# Reading an antibody interface on a Streptomyces ferredoxin

The surface that this antibody Fv covers on Streptomyces ferredoxin is made mostly of loops, with a few helix and strand residues. It offers exposed backbone, small nonpolar patches and several acidic side chains.

Target sequence: MSGRPDADRDTSAAAPESGAGTQTWRVRVDATACMGTGICAGVAPGRFRVRDGVSHPTDEFVPPTQQVVDAAESCPLEAISVTHRDTGARIAPEE

Starting design: VH: QVQLVQSGAEVKKPGASVKVSCKAFGYTFTEFHIHWVRQAPGQGLEWVGWINPGLGITNYAQKFQGRVTMTRDTSISTAYMELSRLRSDDTAVYYCARIADGESGFAIWGQGTMVTVSS VL: DIQMTQSPSSVSASVGDRVTIACRASESVRNWLNWYQQRPGKAPQLLIYAASNLQSGVPSRFSGSGSGTDFTLTINSLQPEDFATYYCQQVSRYSLTFGGGTKLEIK

This is the structural model for those sequences.
């Protein structure tokens, strides 16, 4: 008895995506590549924190933010990756 | 004062293993990687790998994969590098080193440990 | 791994001279290139990180330049304590490889 049919929904106009649509970038750090320099936390304050010698994004999903691109481009071993949340396309660092 | 202090010189025969220690002082040991770098007599510097003491994650140079093991004991702020199946060309001074915060270079070095491998 | 080639392998110079040492990478390392000085019997000492940033306590007669694959360490007005071996190191990709070194000797 799992699948009750969806209740009829008003489909006359679809509401725009909520605020979740503005956090379209995914930020990740590869702990096996991170040197722990701390440069990312300096370049993008509030977006990264170094803990136990490894950088961690404060939030995995962020709005498009130049400081986050700058941090990824400034990482020595390219441990930071920034991708589109819904497509996976690379935003930073550039190849 | 931030300082890395290494164990004393070792003499080994081919086929044996050696374990060098690197004790950290003056900072929170788990916050920085410990790198290992070696230098054969009269030769250049060669990066061996790193260990992240907080997580235990390691990264080894390809040349040493399968022969090197890096470990640590966070209770005594000490990192270790063990090299197995020694051969004469493993004779070198082995250094541990660490970056400074916000920098990409190895600003802090241990005094070095001479490892001699001879028949 | 990225190959790091230093030139020259040795150089003789006099106190007061200006010396340049070259380091070339087999592929781009962006600006992630460090320079070290090593005196006989001592551990290396960091001079320059990220191509051009002078480490704290290093005299201003040392400077670094370059990006990508070609880098230069310059020592202006050599002092007696500068006669040592110099190593470059990349920290951009893969293993953190060093150059073969340049020995600077008194003429």
């Amino acid at each position: 008895m799992s699948g009750r049919p969806d209740a009829d929904r008003d489909t006359s106009a679809a509401a725009p995506e909520s605020g979740a649509g503005t956090q379209t970038w995914r930020v990740r750090v590869d702990a096996t590549a991170c040197m722990g320099t701390g440069i990312c936390a300096g370049v993008a304050p509030g977006r990264f924190r170094v803990r136990d010698g490894v950088s961690h994004p404060t939030d995995e999903f962020v709005p498009p933010t130049q400081q986050v691109v700058d941090a990824a481009e400034s990482c020595p071993l390219e441990a930071i990756s920034v991708t589109h949340r819904d497509t996976g396309a690379r935003i930073a660092p550039e190849e | 004062q931030v300082q890395l202090v290494q164990s004393g010189a070792e003499v080994k025969k081919p086929g044996a293993s050696v374990k060098v220690s690197c004790k950290a002082f003056g900072y929170t040991f788990t916050e920085f990687h410990i790198h290992w770098v070696r230098q054969a007599p009269g030769q250049g510097l060669e990066w061996v790998g790193w260990i992240n003491p907080g997580l235990g994650i390691t990264n080894y140079a390809q040349k040493f994969q399968g022969r090197v093991t890096m470990t640590r004991d966070t209770s005594i702020s000490t990192a270790y590098m063990e090299l197995s199946r020694l051969r004469s060309d493993d004779t070198a001074v082995y250094y541990c080193a660490r970056i400074a915060d916000g920098e990409s270079g190895f600003a802090i070095w241990g005094q070095g440990t001479m490892v001699t491998v001879s028949s | 791994d990225i190959q790091m080639t230093q030139s020259p392998s040795s150089v003789s110079a006099s106190v007061g001279d200006r010396v340049t040492i070259a380091c070339r990478a087999s592929e781009s390392v962006r600006n992630w290139l460090n320079w070290y000085q090593q005196r006989p019997g001592k551990a290396p000492q960091l001079l320059i990180y990220a191509a051009s940033n002078l480490q704290s306590g290093v005299p201003s007669r040392f400077s670094g330049s370059g990006s990508g694959t070609d880098f230069t360490l310059t020592i202006n007005s050599l002092q007696p304590e500068d006669f040592a071996t110099y190593y470059c190191q990349q920290v951009s990709r893969y293993s953190l490889t060093f150059g073969g070194g340049t020995k600077l000797e008194i003429k």

All structures and binding outcomes here are computed rather than measured, so they may be mistaken. Binder residues are marked VH or VL and numbered sequentially along each chain, while unmarked residues belong to the target.

At the start, VH W50 lies against A33, C34, M35 and L77, and VL W32 covers I39 and S74 through P76. Several hydrogen bonds reach the target's backbone, and VL R30 and VL R93 both form salt bridges with E78. Each design is built from and compared with the best so far, called the reference.

## 1. VH D101T

What happens when threonine replaces this CDR-H3 aspartate?

The design is predicted to bind more weakly, and the starting design remains the reference. VH D101 only grazes T37, and with threonine the complex has no reliable modelled arrangement. So faint an original contact does not explain the loss.

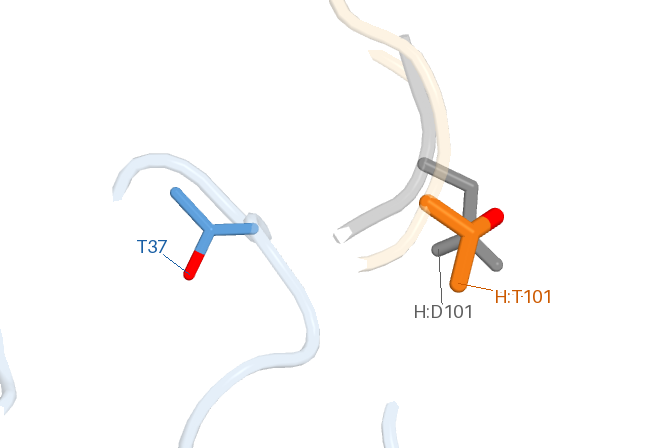
VH D101T beside T37, with the old side chain in gray, the new one in orange and the target in blue. The close-ups each come from a single predicted structure, whose polar contacts are dashed; the text counts only contacts that most of the models share.

## 2. VH N59Q, VL S92G and VL R93F

How does a longer amide in CDR-H2 fare alongside glycine and phenylalanine in CDR-L3?

Predicted binding is about the same, so the reference stays. Glutamine at VH 59 preserves the hydrogen bond to the T32 backbone, and VL 92 remains at the fringe of P76 and L77. VL R93F exchanges a salt bridge with E78 for a glancing contact with L77. Individual gains and losses could be cancelling.

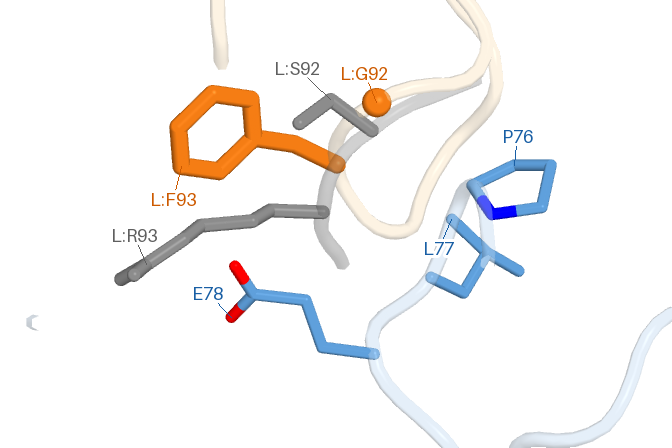
VL S92G and VL R93F near P76, L77 and E78.

## 3. VL R93F

What does the phenylalanine do alone?

It comes out ahead in the prediction and enters the reference. The salt bridge to E78 is gone and the ring only brushes L77, so the contacts do not explain the gain. The result suggests that one or both of the other substitutions in design 2 offset this benefit.

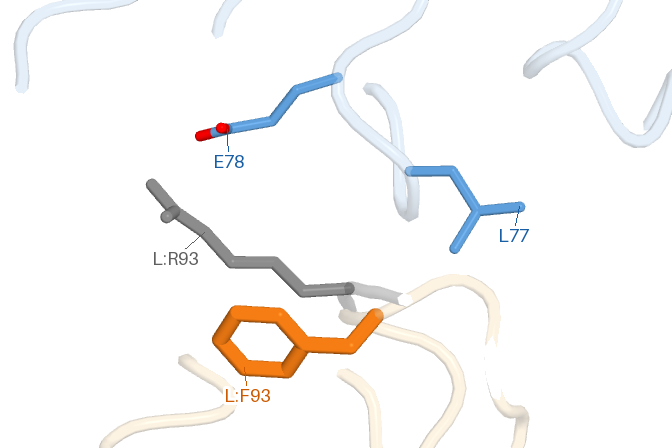
VL R93F with L77 and E78.

## 4. VH F32N, VH D101S and VL W32Y

What follows when CDR-H1, CDR-H3 and CDR-L1 each receive a smaller side chain?

The design is predicted to bind far worse and is set aside. In the reference, VH F32 and VH D101 barely reach G53 and T37, respectively, whereas VL W32 rests on I39, S74 and P76. Shrinking that broad ring is a plausible cost, but the new complex cannot be placed with confidence, and no substitution can be singled out.

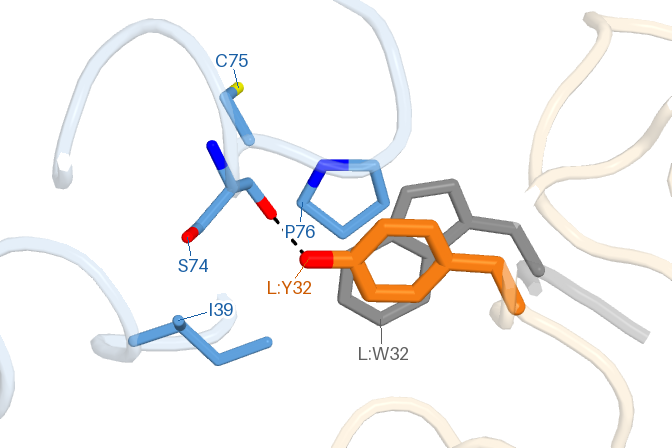
VL W32Y with I39, S74, C75 and P76.

## 5. VH L55W

How does tryptophan compare with leucine at this CDR-H2 position?

It underperforms in silico, and leucine stays. VH L55 contacts V54, while tryptophan reaches both D52 and V54, and VL V91 gains contact with M35. The added packing leaves the loss unexplained, although fitting a bulky ring beside an acidic residue may carry a cost.

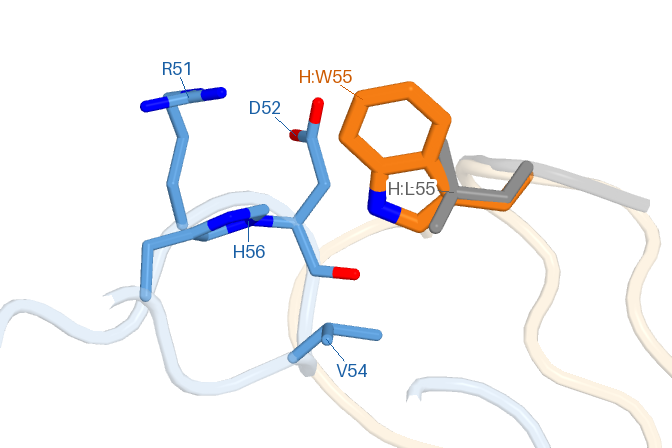
VH L55W among R51, D52, V54 and H56.

## 6. VH G102Y, VL R30K and VL F93L

What is the combined effect of tyrosine in CDR-H3, lysine in CDR-L1 and leucine in CDR-L3?

The combination is computed to be strongly unfavorable and is dropped. In the reference, VH G102 makes a backbone-to-backbone hydrogen bond with T37, VL R30 bonds to the P76 backbone and pairs with E78, and VL F93 skims L77. No dependable structure emerges for the new design. Tyrosine might crowd the close backbone approach, and lysine lacks arginine's spread of hydrogen-bond donors, but their effects cannot be separated here.

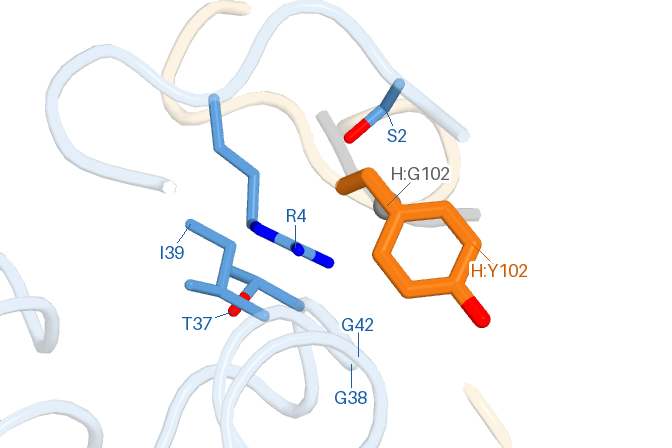
VH G102Y with nearby target residues, including T37, G38 and I39.

## 7. VH D101F

How does an aromatic ring fare in place of the CDR-H3 aspartate?

This design is predicted to bind much more tightly and becomes the reference. Where aspartate hardly met T37, phenylalanine settles against T37, G38 and V50. Having no side chain, G38 probably leaves room for a flat ring beside the nonpolar V50. Threonine also removed the charge in design 1 and fell behind, so filling this patch is the likelier source of the gain.

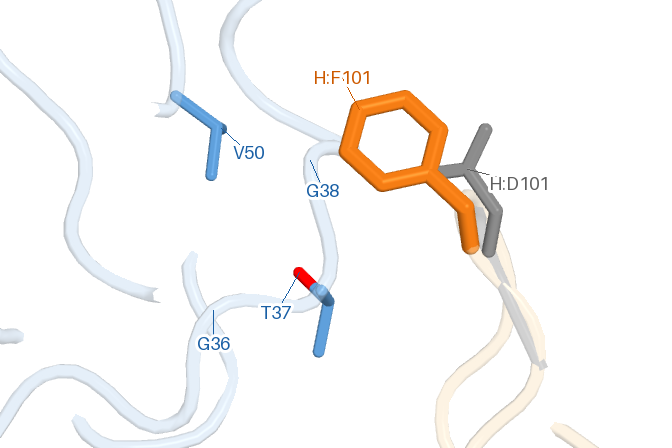
VH D101F with G36, T37, G38 and V50.

## 8. VH S104A

What comes of removing a hydroxyl from CDR-H3?

Alanine outperforms serine in silico and is carried forward. Both make only marginal contact with M35, T37 and P76, and VL W32 loses its packing against C75. The contacts offer no clear explanation, though a methyl group may suit these largely nonpolar surroundings better than a hydroxyl.

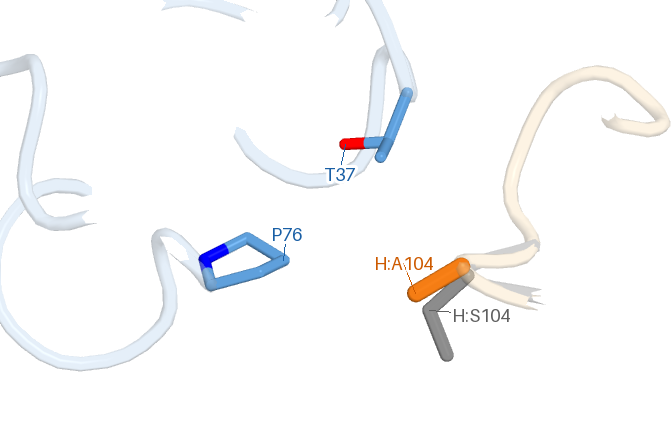
VH S104A near T37 and P76.

## 9. VH I57L

Does moving a side-chain branch in CDR-H2 matter?

The prediction is essentially level, and isoleucine is retained. VH I57 lies against A31 and T32, while leucine keeps only A31. Packing on T32 from this position therefore appears dispensable.

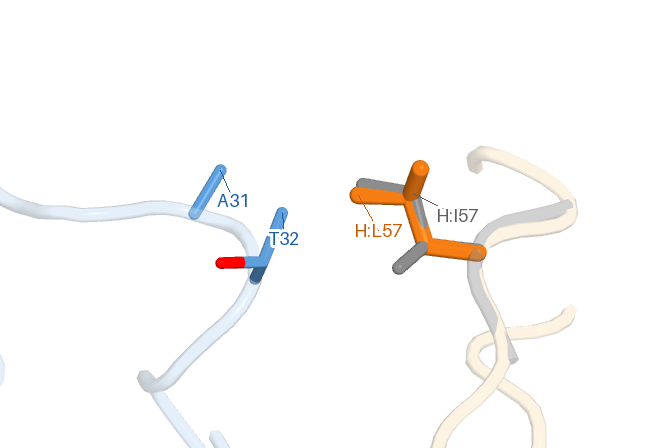
VH I57L beside A31 and T32.

## 10. VL F93K

What happens when a positive charge returns to this CDR-L3 position?

Computed binding hardly changes, so phenylalanine stays. Lysine, like the ring, just brushes L77, and it does not restore the salt bridge to E78. This suggests that the gain in design 3 came from losing something particular to arginine, since neither a ring nor neutrality seems necessary.

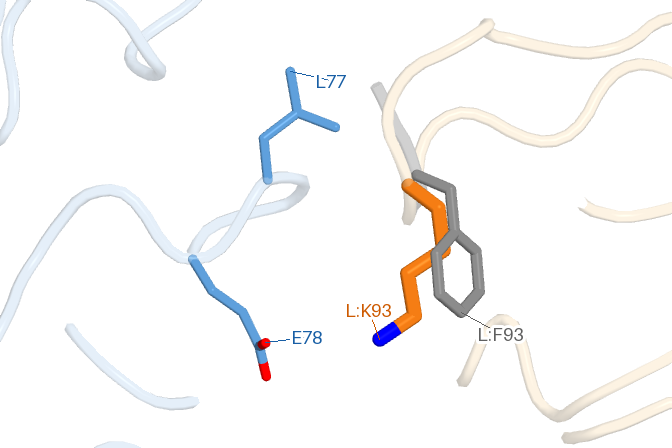
VL F93K with L77 and E78.

## 11. VL Q55E

How does the design respond when a CDR-L2 amide becomes an acid?

It ties with the reference in the prediction, and the substitution is not kept. Neither side chain holds a lasting contact with the target, which is consistent with the neutral result.

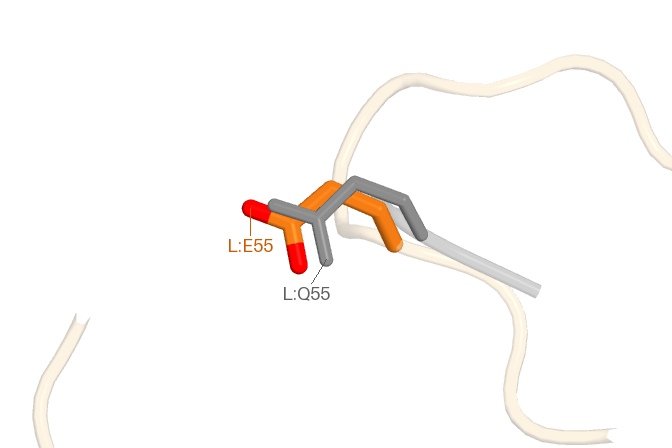
VL Q55E, with no target residue close enough to draw.

## 12. VH L55Y

What does tyrosine do in place of the CDR-H2 leucine?

It is predicted to bind about equally well, leaving the reference unchanged. In this reference, VH L55 rests on D52. Tyrosine contacts D52 and V54 and hydrogen-bonds to H56, while VH E31 gains a backbone hydrogen bond with G53. As with tryptophan, extra contacts from this position bring no computed advantage.

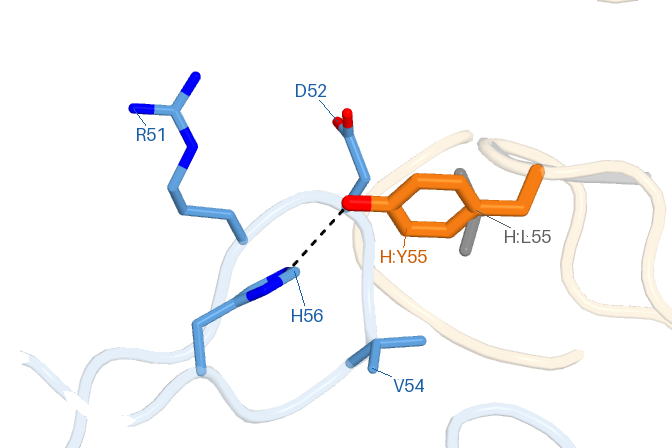
VH L55Y among R51, D52, V54 and H56.

## 13. VL R30Q

How does neutral glutamine compare with the CDR-L1 arginine?

The design comes out far behind in the prediction, and arginine stays. VL R30 hydrogen-bonds to the backbone of E73, C75 and P76, and lies against E78 in a salt bridge. Glutamine scarcely reaches E73 and E78, and renewed packing of VL W32 on C75 does not compensate. This cluster of carbonyls and an acid probably needs arginine's length, charge and multiple donors.

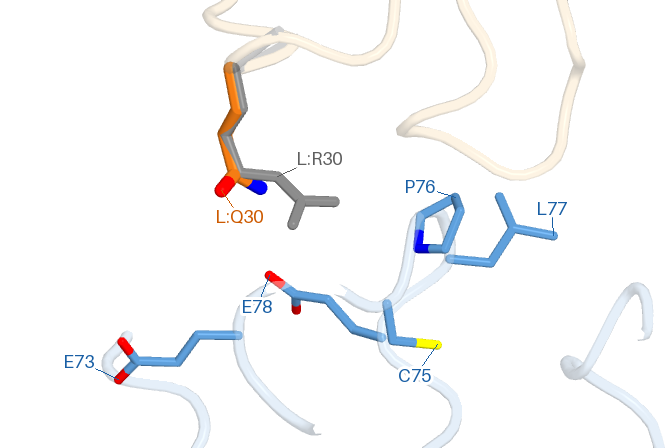
VL R30Q with E73, C75, P76, L77 and E78.

## 14. VL L96H

What is the effect of histidine in place of the CDR-L3 leucine?

Binding is predicted to be much weaker, so the reference holds. VL L96 packs against L77, whereas histidine only grazes M35 and L77. VH W50 also loses its packing on A33, M35 and L77, although it gains T32 and VH H35 gains M35. The polar ring seems to unsettle a nonpolar cluster shared by both chains.

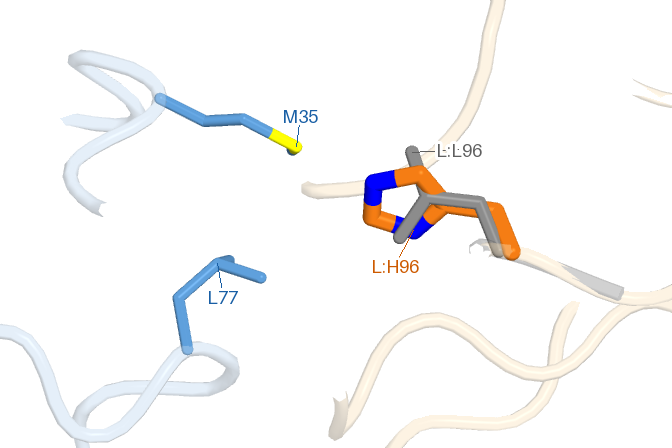
VL L96H beside M35 and L77.

## 15. VL L96I

How does leucine's isomer fare at the same position?

Isoleucine is also computed to be highly unfavorable and is discarded. It loses the L77 contact and barely meets M35, and VH W50 again gives up A33, M35 and L77. Hydrophobicity alone is thus insufficient. Both variants suggest that leucine's shape, branching farther from the backbone than isoleucine's, supports the neighboring tryptophan's fit.

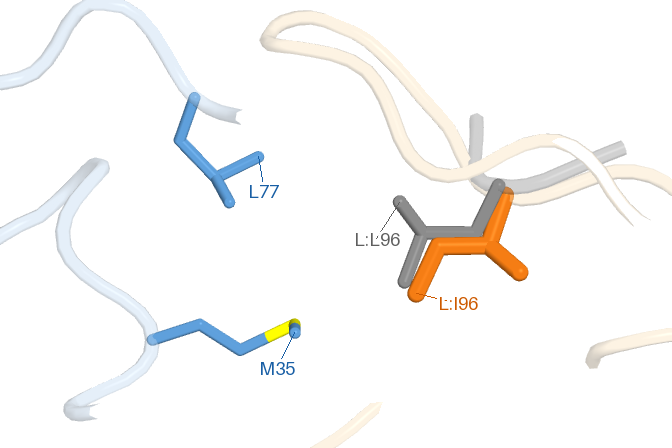
VL L96I beside M35 and L77.

## 16. VH N52I

What happens when a nonpolar side chain replaces this CDR-H2 asparagine?

The substitution is about neutral in silico and is not adopted. A hydrogen bond to the D52 backbone gives way to packing on V54, and VH I57 loses contact with A31. These changes may roughly balance.

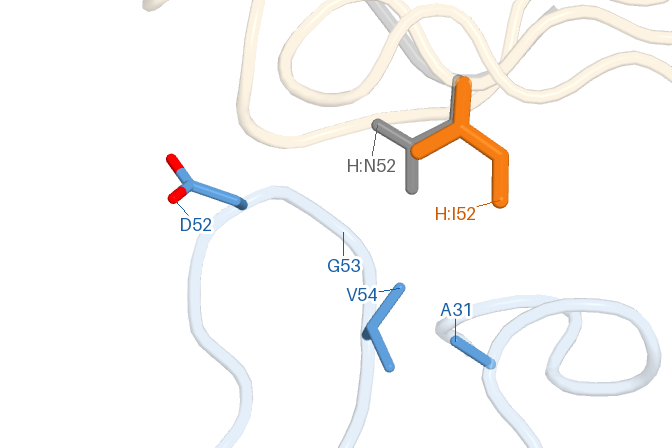
VH N52I with A31, D52, G53 and V54.

## 17. VH A100R, VH G105A and VL Q55E

What results from two larger CDR-H3 residues together with the CDR-L2 glutamate?

The design is predicted to bind better, and all three substitutions are kept. None of these positions contacts the target steadily before or after, but VH A104 now packs against P76, so an indirect effect on loop shape is plausible. VL Q55E was neutral alone, which suggests that at least one VH substitution is needed without showing which.

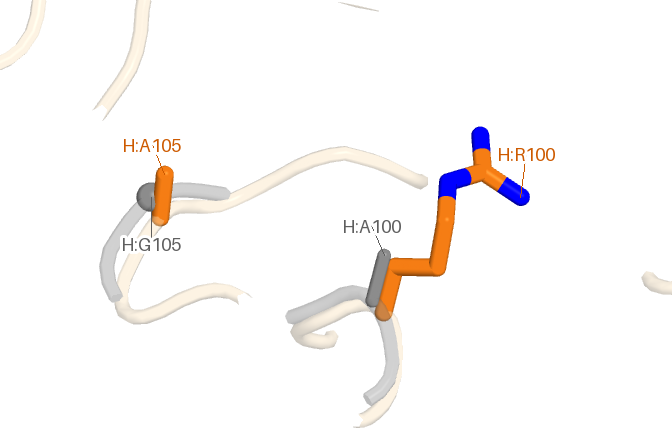
VH A100R and VH G105A, with no target residue close enough to draw.

## The final design and what the target favors

Design 17 is the best overall. It carries VH A100R, VH D101F, VH S104A, VH G105A, VL Q55E and VL R93F, and is predicted to bind far better than the start, with a confidently modelled interface.

Final sequence: VH: QVQLVQSGAEVKKPGASVKVSCKAFGYTFTEFHIHWVRQAPGQGLEWVGWINPGLGITNYAQKFQGRVTMTRDTSISTAYMELSRLRSDDTAVYYCARIRFGEAAFAIWGQGTMVTVSS VL: DIQMTQSPSSVSASVGDRVTIACRASESVRNWLNWYQQRPGKAPQLLIYAASNLESGVPSRFSGSGSGTDFTLTINSLQPEDFATYYCQQVSFYSLTFGGGTKLEIK

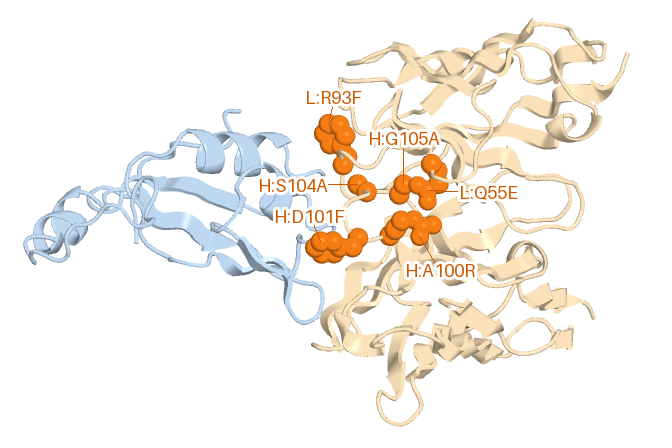
The whole final complex, with the target in pale blue, the binder in pale orange and side chains that differ from the start as orange spheres.

The predictions most clearly favor phenylalanine at VH 101 over T37, G38 and V50, arginine at VL 30 against the backbone of E73, C75 and P76, and leucine at VL 96, where it shares L77 with VH W50. They also favor alanine at VH 104, a replacement for arginine at VL 93, and the substitutions of design 17 as a group.

Tryptophan at VL 32 and glycine at VH 102 look worth preserving, though they are changed only in combinations. VH H33, VH W50 and VH I99 contact the target's C34 to T37 stretch but are never varied. VH 52 tolerates isoleucine, VH 55 tyrosine and VH 57 leucine, without gain.

The predictions argue against glutamine at VL 30, histidine or even isoleucine at VL 96, threonine at VH 101 and tryptophan at VH 55. On this surface they favor side chains of a particular shape and reach, and added contacts alone are a poor guide.